# Reading a nanobody's interface with a Xanthomonas DUF6572 protein

The target, a DUF6572 domain-containing protein from Xanthomonas: MVEEFDVIDAAGLSPDGRVGLMMFEHRDWSNPAQQLQDLHKKCQAYLSYAMDGEMARDNPQYAGRSVWIRLVAQVLPPSHVIPYLAQLKAALAKHQLEFQLAHYDPANESTGVNSLLVI

The starting binder, a 122-residue nanobody: QVQLQESGGGLVQAGGSLRLSCAASGNTSNINTMGWYRQAPGKEREFVASISKDRKTYYADSVKGRFTISRDNAKNTVYLQMNSLKPEDTAVYYCAVSNFYFAGKAGPYDYWGQGTQVTVSS

Predicted complex (target, then binder):
């Protein structure tokens, strides 16, 4: 979960040969300042994991691959959160990391971890 | 393009045992996590157990100590040994797989089986 800063919530190889790192946000954005602060810390931990050699040591098959990071939100982020996500996307792109947003609500069949949103 | 085939469901008396199997076919080379979910009538689908490619396991609290998940990586097959079965274990059991490992009991899965019925009579 996004609030668990020492955890990589999910990792795997995507069909395009990149390493995917997912983080799961279950909270409803009722405290957006706290959720965005947590997201910032989580992204810093993911950046360090991907760039400081720990990812390649844990999983040698990941070494040398491009990496994407995906925020998988259970509750659709409100419009006032989107500009912050866009700033985070731009900051991570400077490190050659693609930041993505997906909406996945287990109760909603039209959503999924690969249902990417534009930010 | 992963297809899943469950087997081993059926009718059993309380206190009995069943072993479920799920074989994956198709594009299986990148499968990491395999798991079992169940759905009783009128209830939401719930997590039962999961196993990663390196055999790290997670269990729902309601089945811990009674159910054992295992896998055969050469056959791309996951198993669920269910012992000490109770009437509340009655459900359709679904196999699921993901290319991703999850650092927790449950995660979103991309591929699902059709399900197998388990009925535990008192």
């Amino acid at each position: 979960m996004v609030e668990e800063f020492d955890v990589i919530d999910a990792a795997g190889l995507s069909p395009d040969g990149r390493v995917g790192l997912m983080m799961f946000e279950h909270r409803d954005w009722s405290n957006p300042a706290q959720q965005l602060q947590d997201l910032h810390k989580k992204c810093q931990a993911y950046l360090s994991y991907a760039m400081d050699g720990e990812m390649a040591r844990d999983n040698p098959q990941y070494a040398g691959r491009s990496v994407w990071i995906r925020l998988v939100a259970q509750v659709l982020p409100p419009s006032h959160v989107i500009p912050y996500l866009a700033q985070l996307k731009a900051a991570l792109a400077k490190h050659q990391l693609e930041f993505q947003l997906a909406h996945y609500d287990p109760a909603n069949e039209s959503t999924g971890v690969n249902s990417l949103l534009v930010i | 393009q992963v297809q899943l085939q469950e087997s081993g469901g059926g009718l059993v008396q309380a206190g009995g045992s069943l072993r479920l199997s799920c074989a994956a076919s198709g594009n299986t080379s990148n499968i990491n996590t395999m798991g079992w979910y169940r759905q009783a009538p009128g209830k939401e689908r719930e997590f039962v157990a999961s196993i990663s490619k390196d055999r790290k396991t997670y269990y729902a609290d309601s089945v811990k100590g009674r159910f054992t998940i295992s896998r055969d990586n050469a056959k791309n097959t996951v198993y669920l040994q269910m012992n000490s079965l109770k009437p509340e274990d009655t459900a359709v059991y679904y196999c699921a797989v993901s290319n991703f490992y999850f650092a927790g009991k449950a995660g979103p899965y991309d591929y699902w089986g059709q399900g197998t019925q388990v009925t535990v009579s008192s």

The site is a largely nonpolar patch on the target's strands, which the binder reaches with its CDR3 loop. The binder's Phe100 rests against the target's Ala10, Ala11, Gly12, Gly20, Met22 and Trp68. Binder residues Tyr101 and Ala103 form backbone hydrogen bonds with target Ala11 and Asp9, respectively. The binder's Phe102 lies on Ala10, and its Pro108 meets the target's Phe24, Tyr104 and Val113.

Every structure and every change in binding here is computed, and none has been confirmed by measurement. Numbering runs sequentially along each chain, not by an antibody scheme. All replacements are in the binder, and each variant is built on and compared with the running best.

## Variant 1

Q: Is Asn99 to Ala predicted to reduce the binder's affinity for the target?

A: Yes, predicted affinity falls sharply. Asn99 only grazes the target's Gly12 and Leu13, yet with alanine no reliable complex emerges. The lost amide may help shape CDR3. The starting design remains the running best.

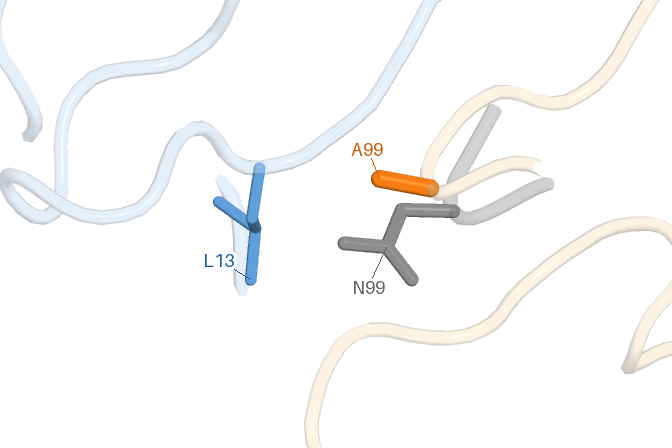
Asn99 to Ala near target Leu13, with the old side chain gray, the new one orange and target residues blue. Throughout, dashed lines are the polar contacts of just the one model drawn; some don't hold up in repeat predictions, and the text doesn't count them.

## Variant 2

Q: With Arg55 to Gly, is the binder expected to become less sticky toward the target?

A: No, it is predicted to become stickier. This CDR2 position has no lasting target contact as either residue. Elsewhere, the binder's Arg45 now packs against target Glu109, so the benefit may be indirect. Gly55 is carried forward.

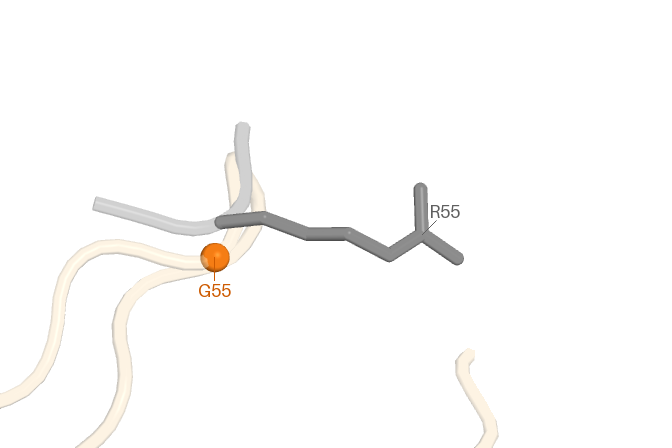
Arg55 to Gly, with no target residue close enough to be drawn.

## Variant 3

Q: Is Phe100 to Trp with Pro108 to His deleterious to predicted binding?

A: Yes, severely, and the binder cannot be placed with confidence. Tryptophan may be too large for phenylalanine's seat between the target's Ala10, Met22 and Trp68. Histidine also brings polarity where proline meets target Met22, Phe24 and Tyr104. Either could be responsible, and neither is kept.

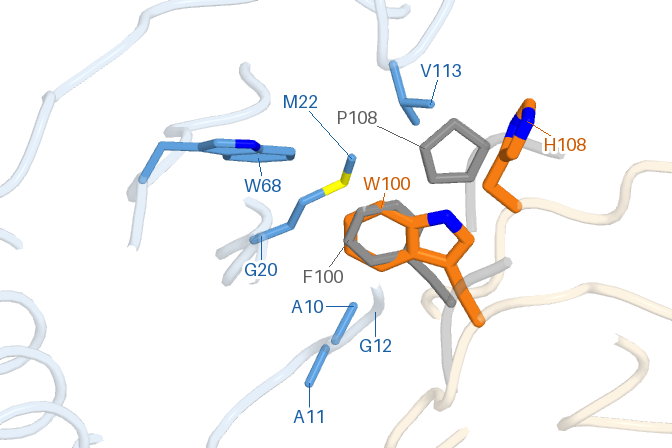
Phe100 to Trp and Pro108 to His, with target Ala10, Met22, Trp68 and Val113.

## Variant 4

Q: Do Phe100 to Gly, Ala103 to Tyr and Tyr109 to Phe reduce predicted affinity?

A: Yes, greatly, leaving no dependable bound structure. Glycine removes the ring that fills the target's nonpolar patch, while tyrosine may crowd target Asp9, where alanine sits closely. The binder's Tyr109 only brushes target Gly112. The missing ring is a plausible cause, though not an isolated one. The running best stands.

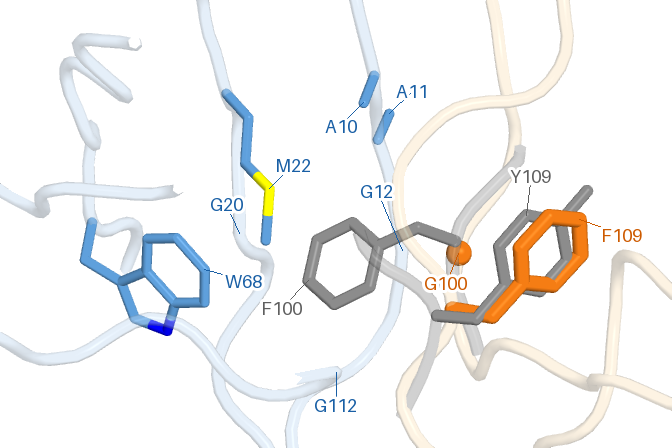
Phe100 to Gly and Tyr109 to Phe, laid onto the earlier pose, with target Met22, Trp68 and Gly112.

## Variant 5

Q: With Asn32 to Tyr, Thr33 to Asn and Tyr101 to Arg, does the modelled binder become less sticky?

A: Yes, it is predicted to be much less sticky. Neither CDR1 position holds a steady contact before or after, and Arg101 preserves the backbone bond to target Ala11. The binder's Arg45 loses target Glu109, but that hardly explains so large a drop. The variant is dropped.

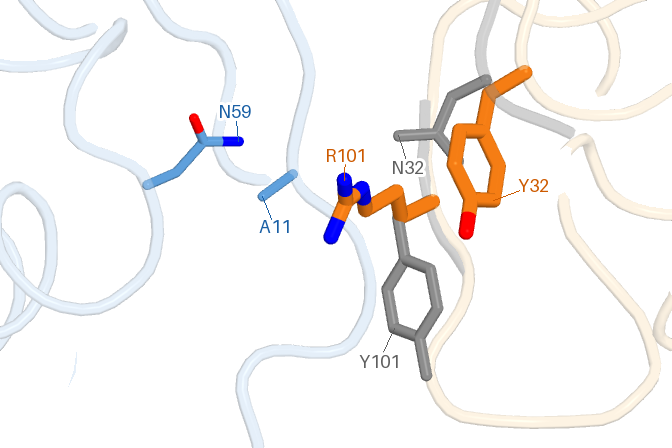
Tyr101 to Arg and Asn32 to Tyr, with target Ala11 and Asn59.

## Variant 6

Q: Are Phe100 to Leu, Tyr101 to Leu and Pro108 to Asn deleterious to computed binding?

A: Yes, strongly, and the binder's placement becomes uncertain. Leucine is nonpolar but lacks the broad face that Phe100 presents to the target. Tyr101, bonded to target Ala11 through its backbone, also loses a ring, and asparagine puts an amide by the target's Met22 and Phe24. All three are discarded.

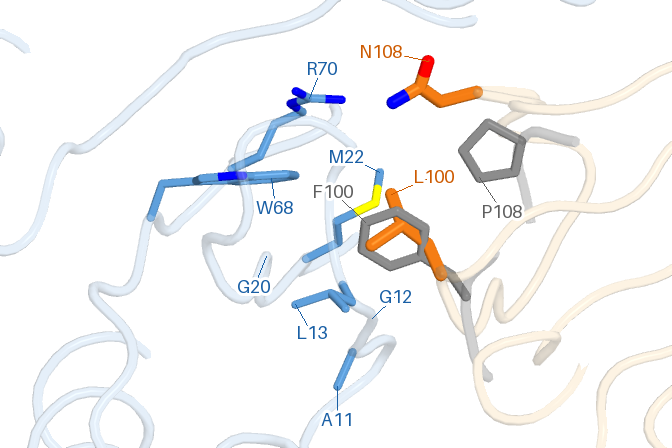
Phe100 to Leu and Pro108 to Asn, with target Ala11, Met22, Trp68 and Arg70.

## Variant 7

Q: Are Phe100 to Leu and Phe102 to His expected to reduce affinity?

A: Yes, the predicted loss is large, with no convincing complex. In the running best, Phe102 covers the target's Ala10 and Phe24, close to the surface held by Phe100. A smaller aliphatic group and a polar ring probably cover this greasy area poorly. The running best is unchanged.

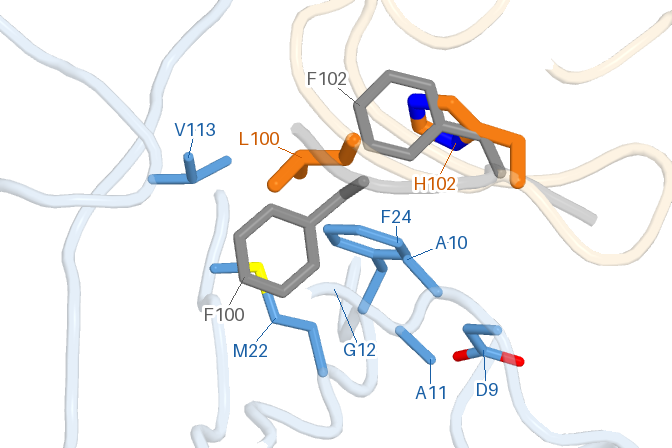
Phe100 to Leu and Phe102 to His, with target Ala10, Met22 and Phe24.

## Variant 8

Q: With Asp110 to Ser, is the binder predicted to become less sticky?

A: Yes, far less sticky in the prediction. Neither residue touches the target consistently, so contacts do not explain the result. The aspartate might support CDR3 from within the binder, or its charge might matter. Asp110 stays.

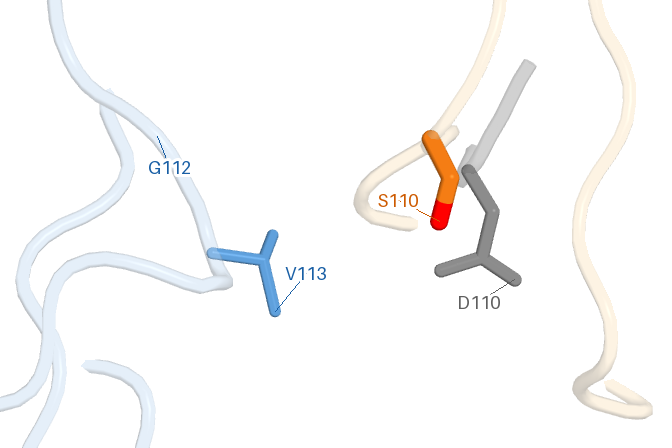
Asp110 to Ser, with target Gly112 and Val113.

## Variant 9

Q: Are Tyr101 to Phe, Tyr109 to Leu and Asp110 to Tyr deleterious to modelled binding?

A: Yes, heavily, and no trustworthy pose results. Beforehand, these positions offer only the backbone bond to target Ala11 and a light touch on target Gly112. Since replacing Asp110 alone is costly in variant 8, its loss may contribute here. Nothing is carried forward.

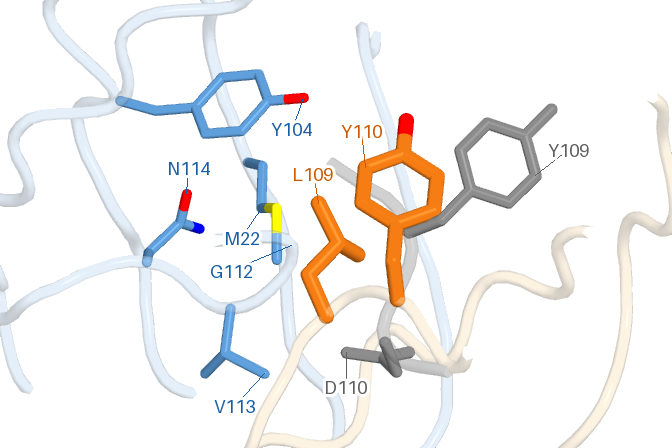
Asp110 to Tyr and Tyr109 to Leu, laid onto the earlier pose, with target Tyr104, Gly112 and Val113.

## Variant 10

Q: Do Asn99 to Met and Phe100 to Trp reduce computed affinity?

A: Yes, predicted affinity drops steeply, and the bound arrangement is unresolved. In the running best, Asn99 hydrogen-bonds to the backbone of target Leu13, a role methionine's side chain is poorly suited to. Tryptophan again may overfill Phe100's seat. Both are rejected.

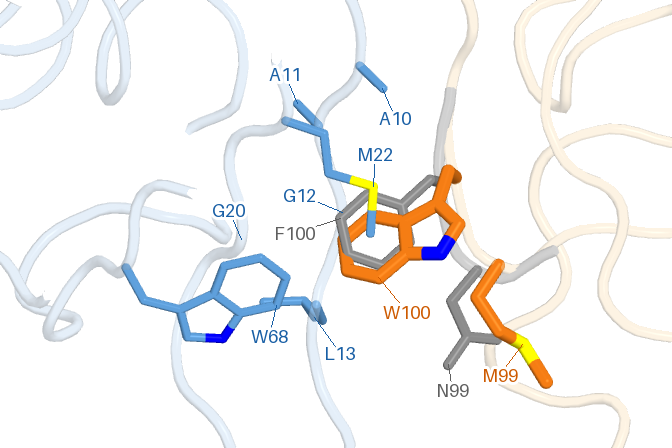
Phe100 to Trp and Asn99 to Met, with target Leu13, Met22 and Trp68.

## Variant 11

Q: With Ile31 to Leu, Tyr58 to Asn and Pro108 to Ile, is the binder expected to become less sticky?

A: No, it is predicted to become stickier. Positions 31 in CDR1 and 58 in CDR2 have no stable target contact either way. Ile108 retains proline's contacts with target Phe24 and Tyr104 and exchanges Met22 for Val72, while the binder's Ala106 now meets Phe24. A branched nonpolar side chain plausibly suits this surface, though its contribution is not isolated. All three join the running best.

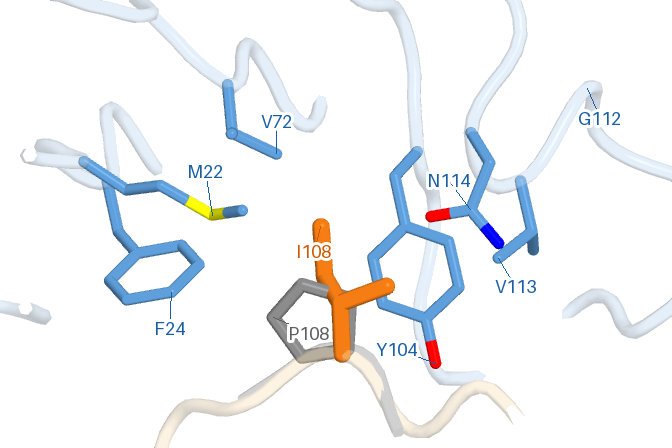
Pro108 to Ile, with target Met22, Phe24, Val72 and Tyr104.

## Variant 12

Q: Is Asn30 to Phe with Ala103 to Ser deleterious to predicted binding?

A: Yes, it is computed to be deleterious. Phe30 reaches target Leu13 from CDR1, where asparagine has no steady contact. Ser103 keeps alanine's packing and backbone bond with target Asp9 and adds another hydrogen bond to that residue's backbone. These added contacts leave the decline unexplained. Neither replacement is kept.

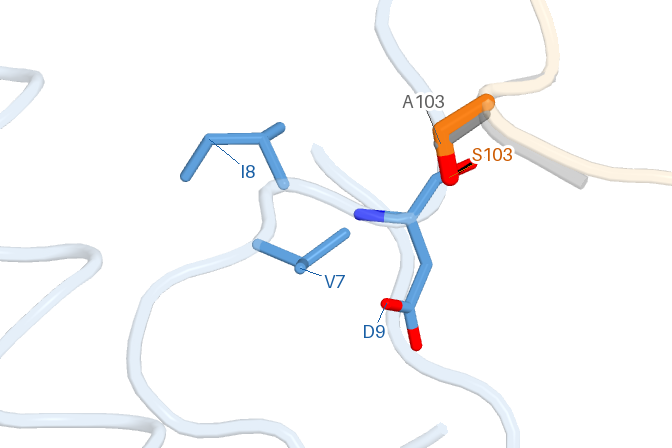
Ala103 to Ser, with target Val7, Ile8 and Asp9.

## Variant 13

Q: Are Phe100 to Val, Tyr101 to Val and Gly107 to Val predicted to reduce affinity?

A: Yes, by a wide margin, and the model settles on no firm pose. Valine is probably too short to span Phe100's patch, and it also replaces the ring of Tyr101. The binder's Gly107 skims target Phe24 and Tyr104, and a side chain there may restrict the loop's bend. The running best holds.

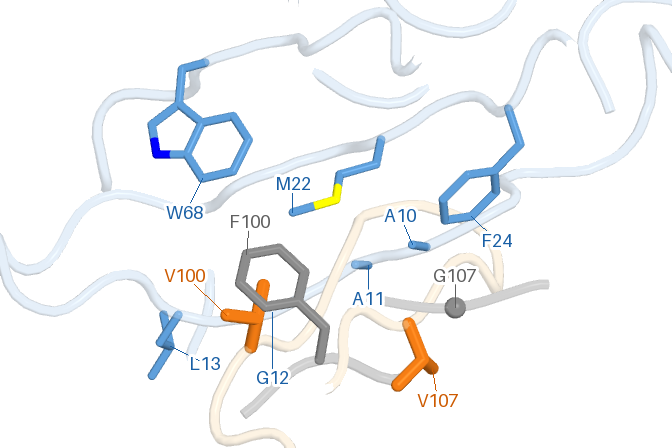
Phe100 to Val and Gly107 to Val, laid onto the earlier pose, with target Met22, Phe24 and Trp68.

## Variant 14

Q: With Tyr101 to Leu and Asp110 to Glu, does the modelled binder become less sticky?

A: Yes, it is predicted to be less sticky. Leu101 maintains the backbone bond to target Ala11, and position 110 still has no regular contact. The binder's Asn99 gains a bond to the backbone of target Leu13, but its Glu44 and Ala106 lose target Ala107 and Phe24, respectively. This suggests a small shift in seating. The pair is set aside.

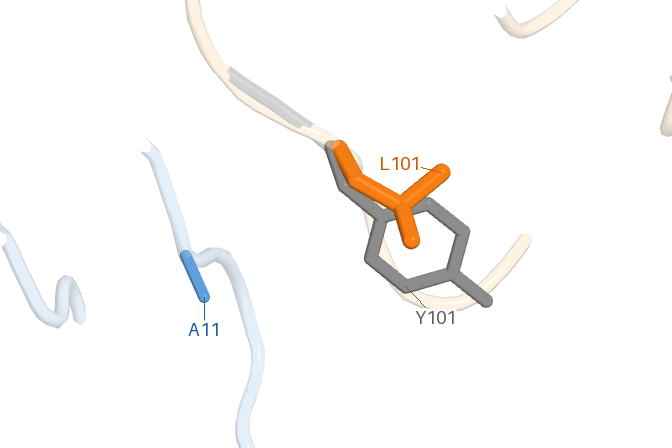
Tyr101 to Leu, with target Ala11.

## Variant 15

Q: Is Phe102 to Tyr with Ala106 to Val deleterious to computed binding?

A: No, it is predicted to be advantageous. Tyr102 keeps the target's Ala10 and Phe24 and adds Met22. Val106 keeps Phe24 and reaches target Met1, while the binder's framework Trp112 gains target Thr111. Both replacements modestly enlarge an existing contact, which may improve the fit. They are carried forward together.

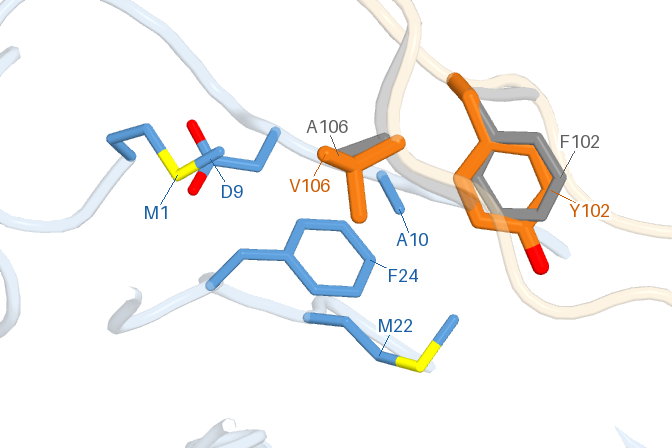
Phe102 to Tyr and Ala106 to Val, with target Met1, Ala10, Met22 and Phe24.

## Variant 16

Q: Do Tyr102 to Asn and Val106 to Ile reduce predicted affinity?

A: Yes, drastically, with no credible complex. Asparagine removes the ring covering the target's Ala10, Met22 and Phe24, which seems the likelier cause. Isoleucine could also crowd target Met1 and Phe24, where valine fits. Tyr102 and Val106 stay.

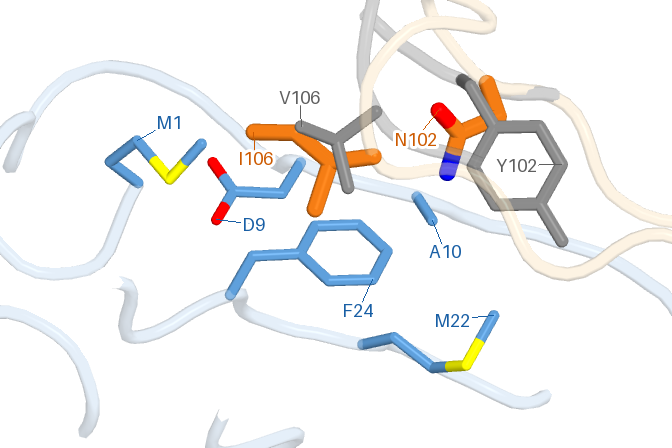
Tyr102 to Asn and Val106 to Ile, laid onto the earlier pose, with target Met1, Ala10, Met22 and Phe24.

## Variant 17

Q: With Asn99 to Leu, Tyr101 to Trp and Gly107 to Leu, is the binder expected to become less sticky?

A: Yes, much less sticky by prediction, and its position is in doubt. Leucines displace a polar residue beside target Gly12 and Leu13 and a flexible one beside target Tyr104. Tryptophan enlarges the residue bonded to target Ala11. Any of these could distort CDR3, and none is kept.

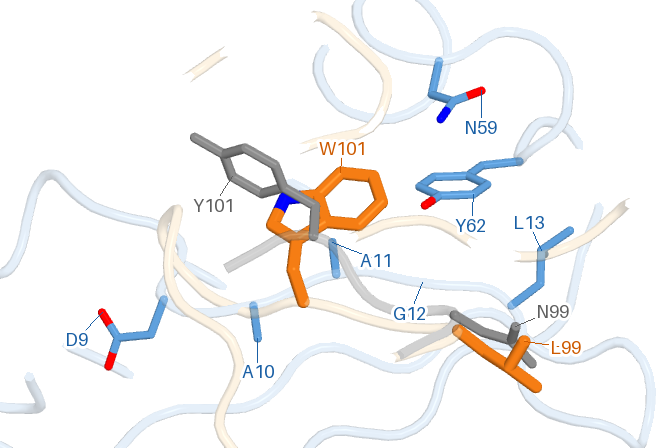
Tyr101 to Trp and Asn99 to Leu, laid onto the earlier pose, with target Ala11, Leu13, Asn59 and Tyr62.

## Variant 18

Q: Are Tyr102 to His, Gly107 to Ala and Ile108 to Gly deleterious to modelled binding?

A: Yes, very much so, and no secure pose is found. Histidine puts a smaller polar ring over the target's Ala10, Met22 and Phe24. Glycine removes the side chain that meets target Phe24, Val72 and Tyr104, and alanine may stiffen the adjacent bend. The running best is retained.

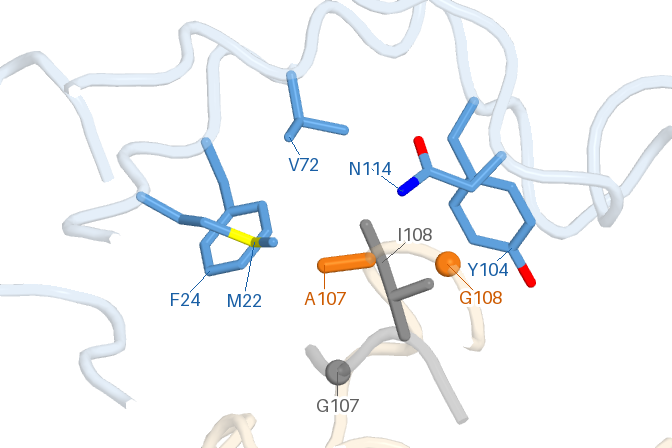
Ile108 to Gly and Gly107 to Ala, with target Phe24, Val72 and Tyr104.

## The resulting design

The best design overall is variant 15: QVQLQESGGGLVQAGGSLRLSCAASGNTSNLNTMGWYRQAPGKEREFVASISKDGKTNYADSVKGRFTISRDNAKNTVYLQMNSLKPEDTAVYYCAVSNFYYAGKVGIYDYWGQGTQVTVSS

It carries Ile31 to Leu, Arg55 to Gly, Tyr58 to Asn, Phe102 to Tyr, Ala106 to Val and Pro108 to Ile. Its modelled interface is confident, and it is predicted to bind far better than the starting design.

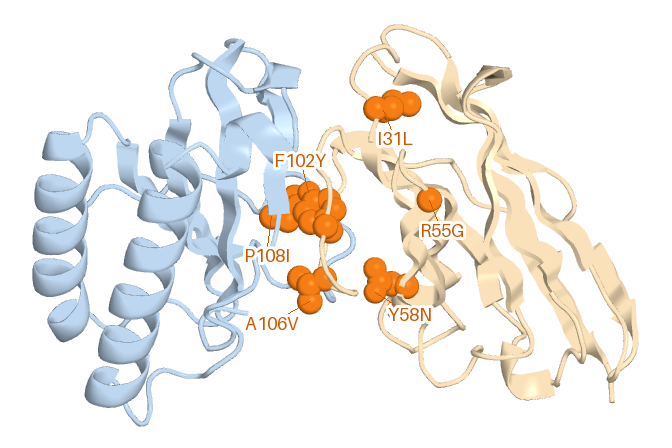
The whole final complex, with the target pale blue, the binder pale orange and side chains that differ from the start as orange spheres.

## What this target wants from a binder

The predictions favor a CDR3 that pairs its backbone with the target's Ala11 and Asp9, through binder positions 101 and 103, and covers the neighboring nonpolar surface. They favor phenylalanine at 100 against target Met22 and Trp68, and a large aromatic ring at 102, with tyrosine in the best design. Branched nonpolar residues at 106 and 108, here valine and isoleucine, surround target Phe24. The binder's framework Glu44 and Trp112 add contacts at the edge.

The predictions also favor keeping the binder's Asn99, Tyr101, Ala103, Gly107 and Asp110, although only Asn99 and Asp110 are tested alone. They disfavor resizing Phe100, putting histidine or asparagine at 102 or 108, and stripping the side chain from 108, though all of that evidence comes from combined replacements. Contacts alone are an incomplete guide: adding them can accompany weaker predicted binding, and residues with no steady contact can still matter.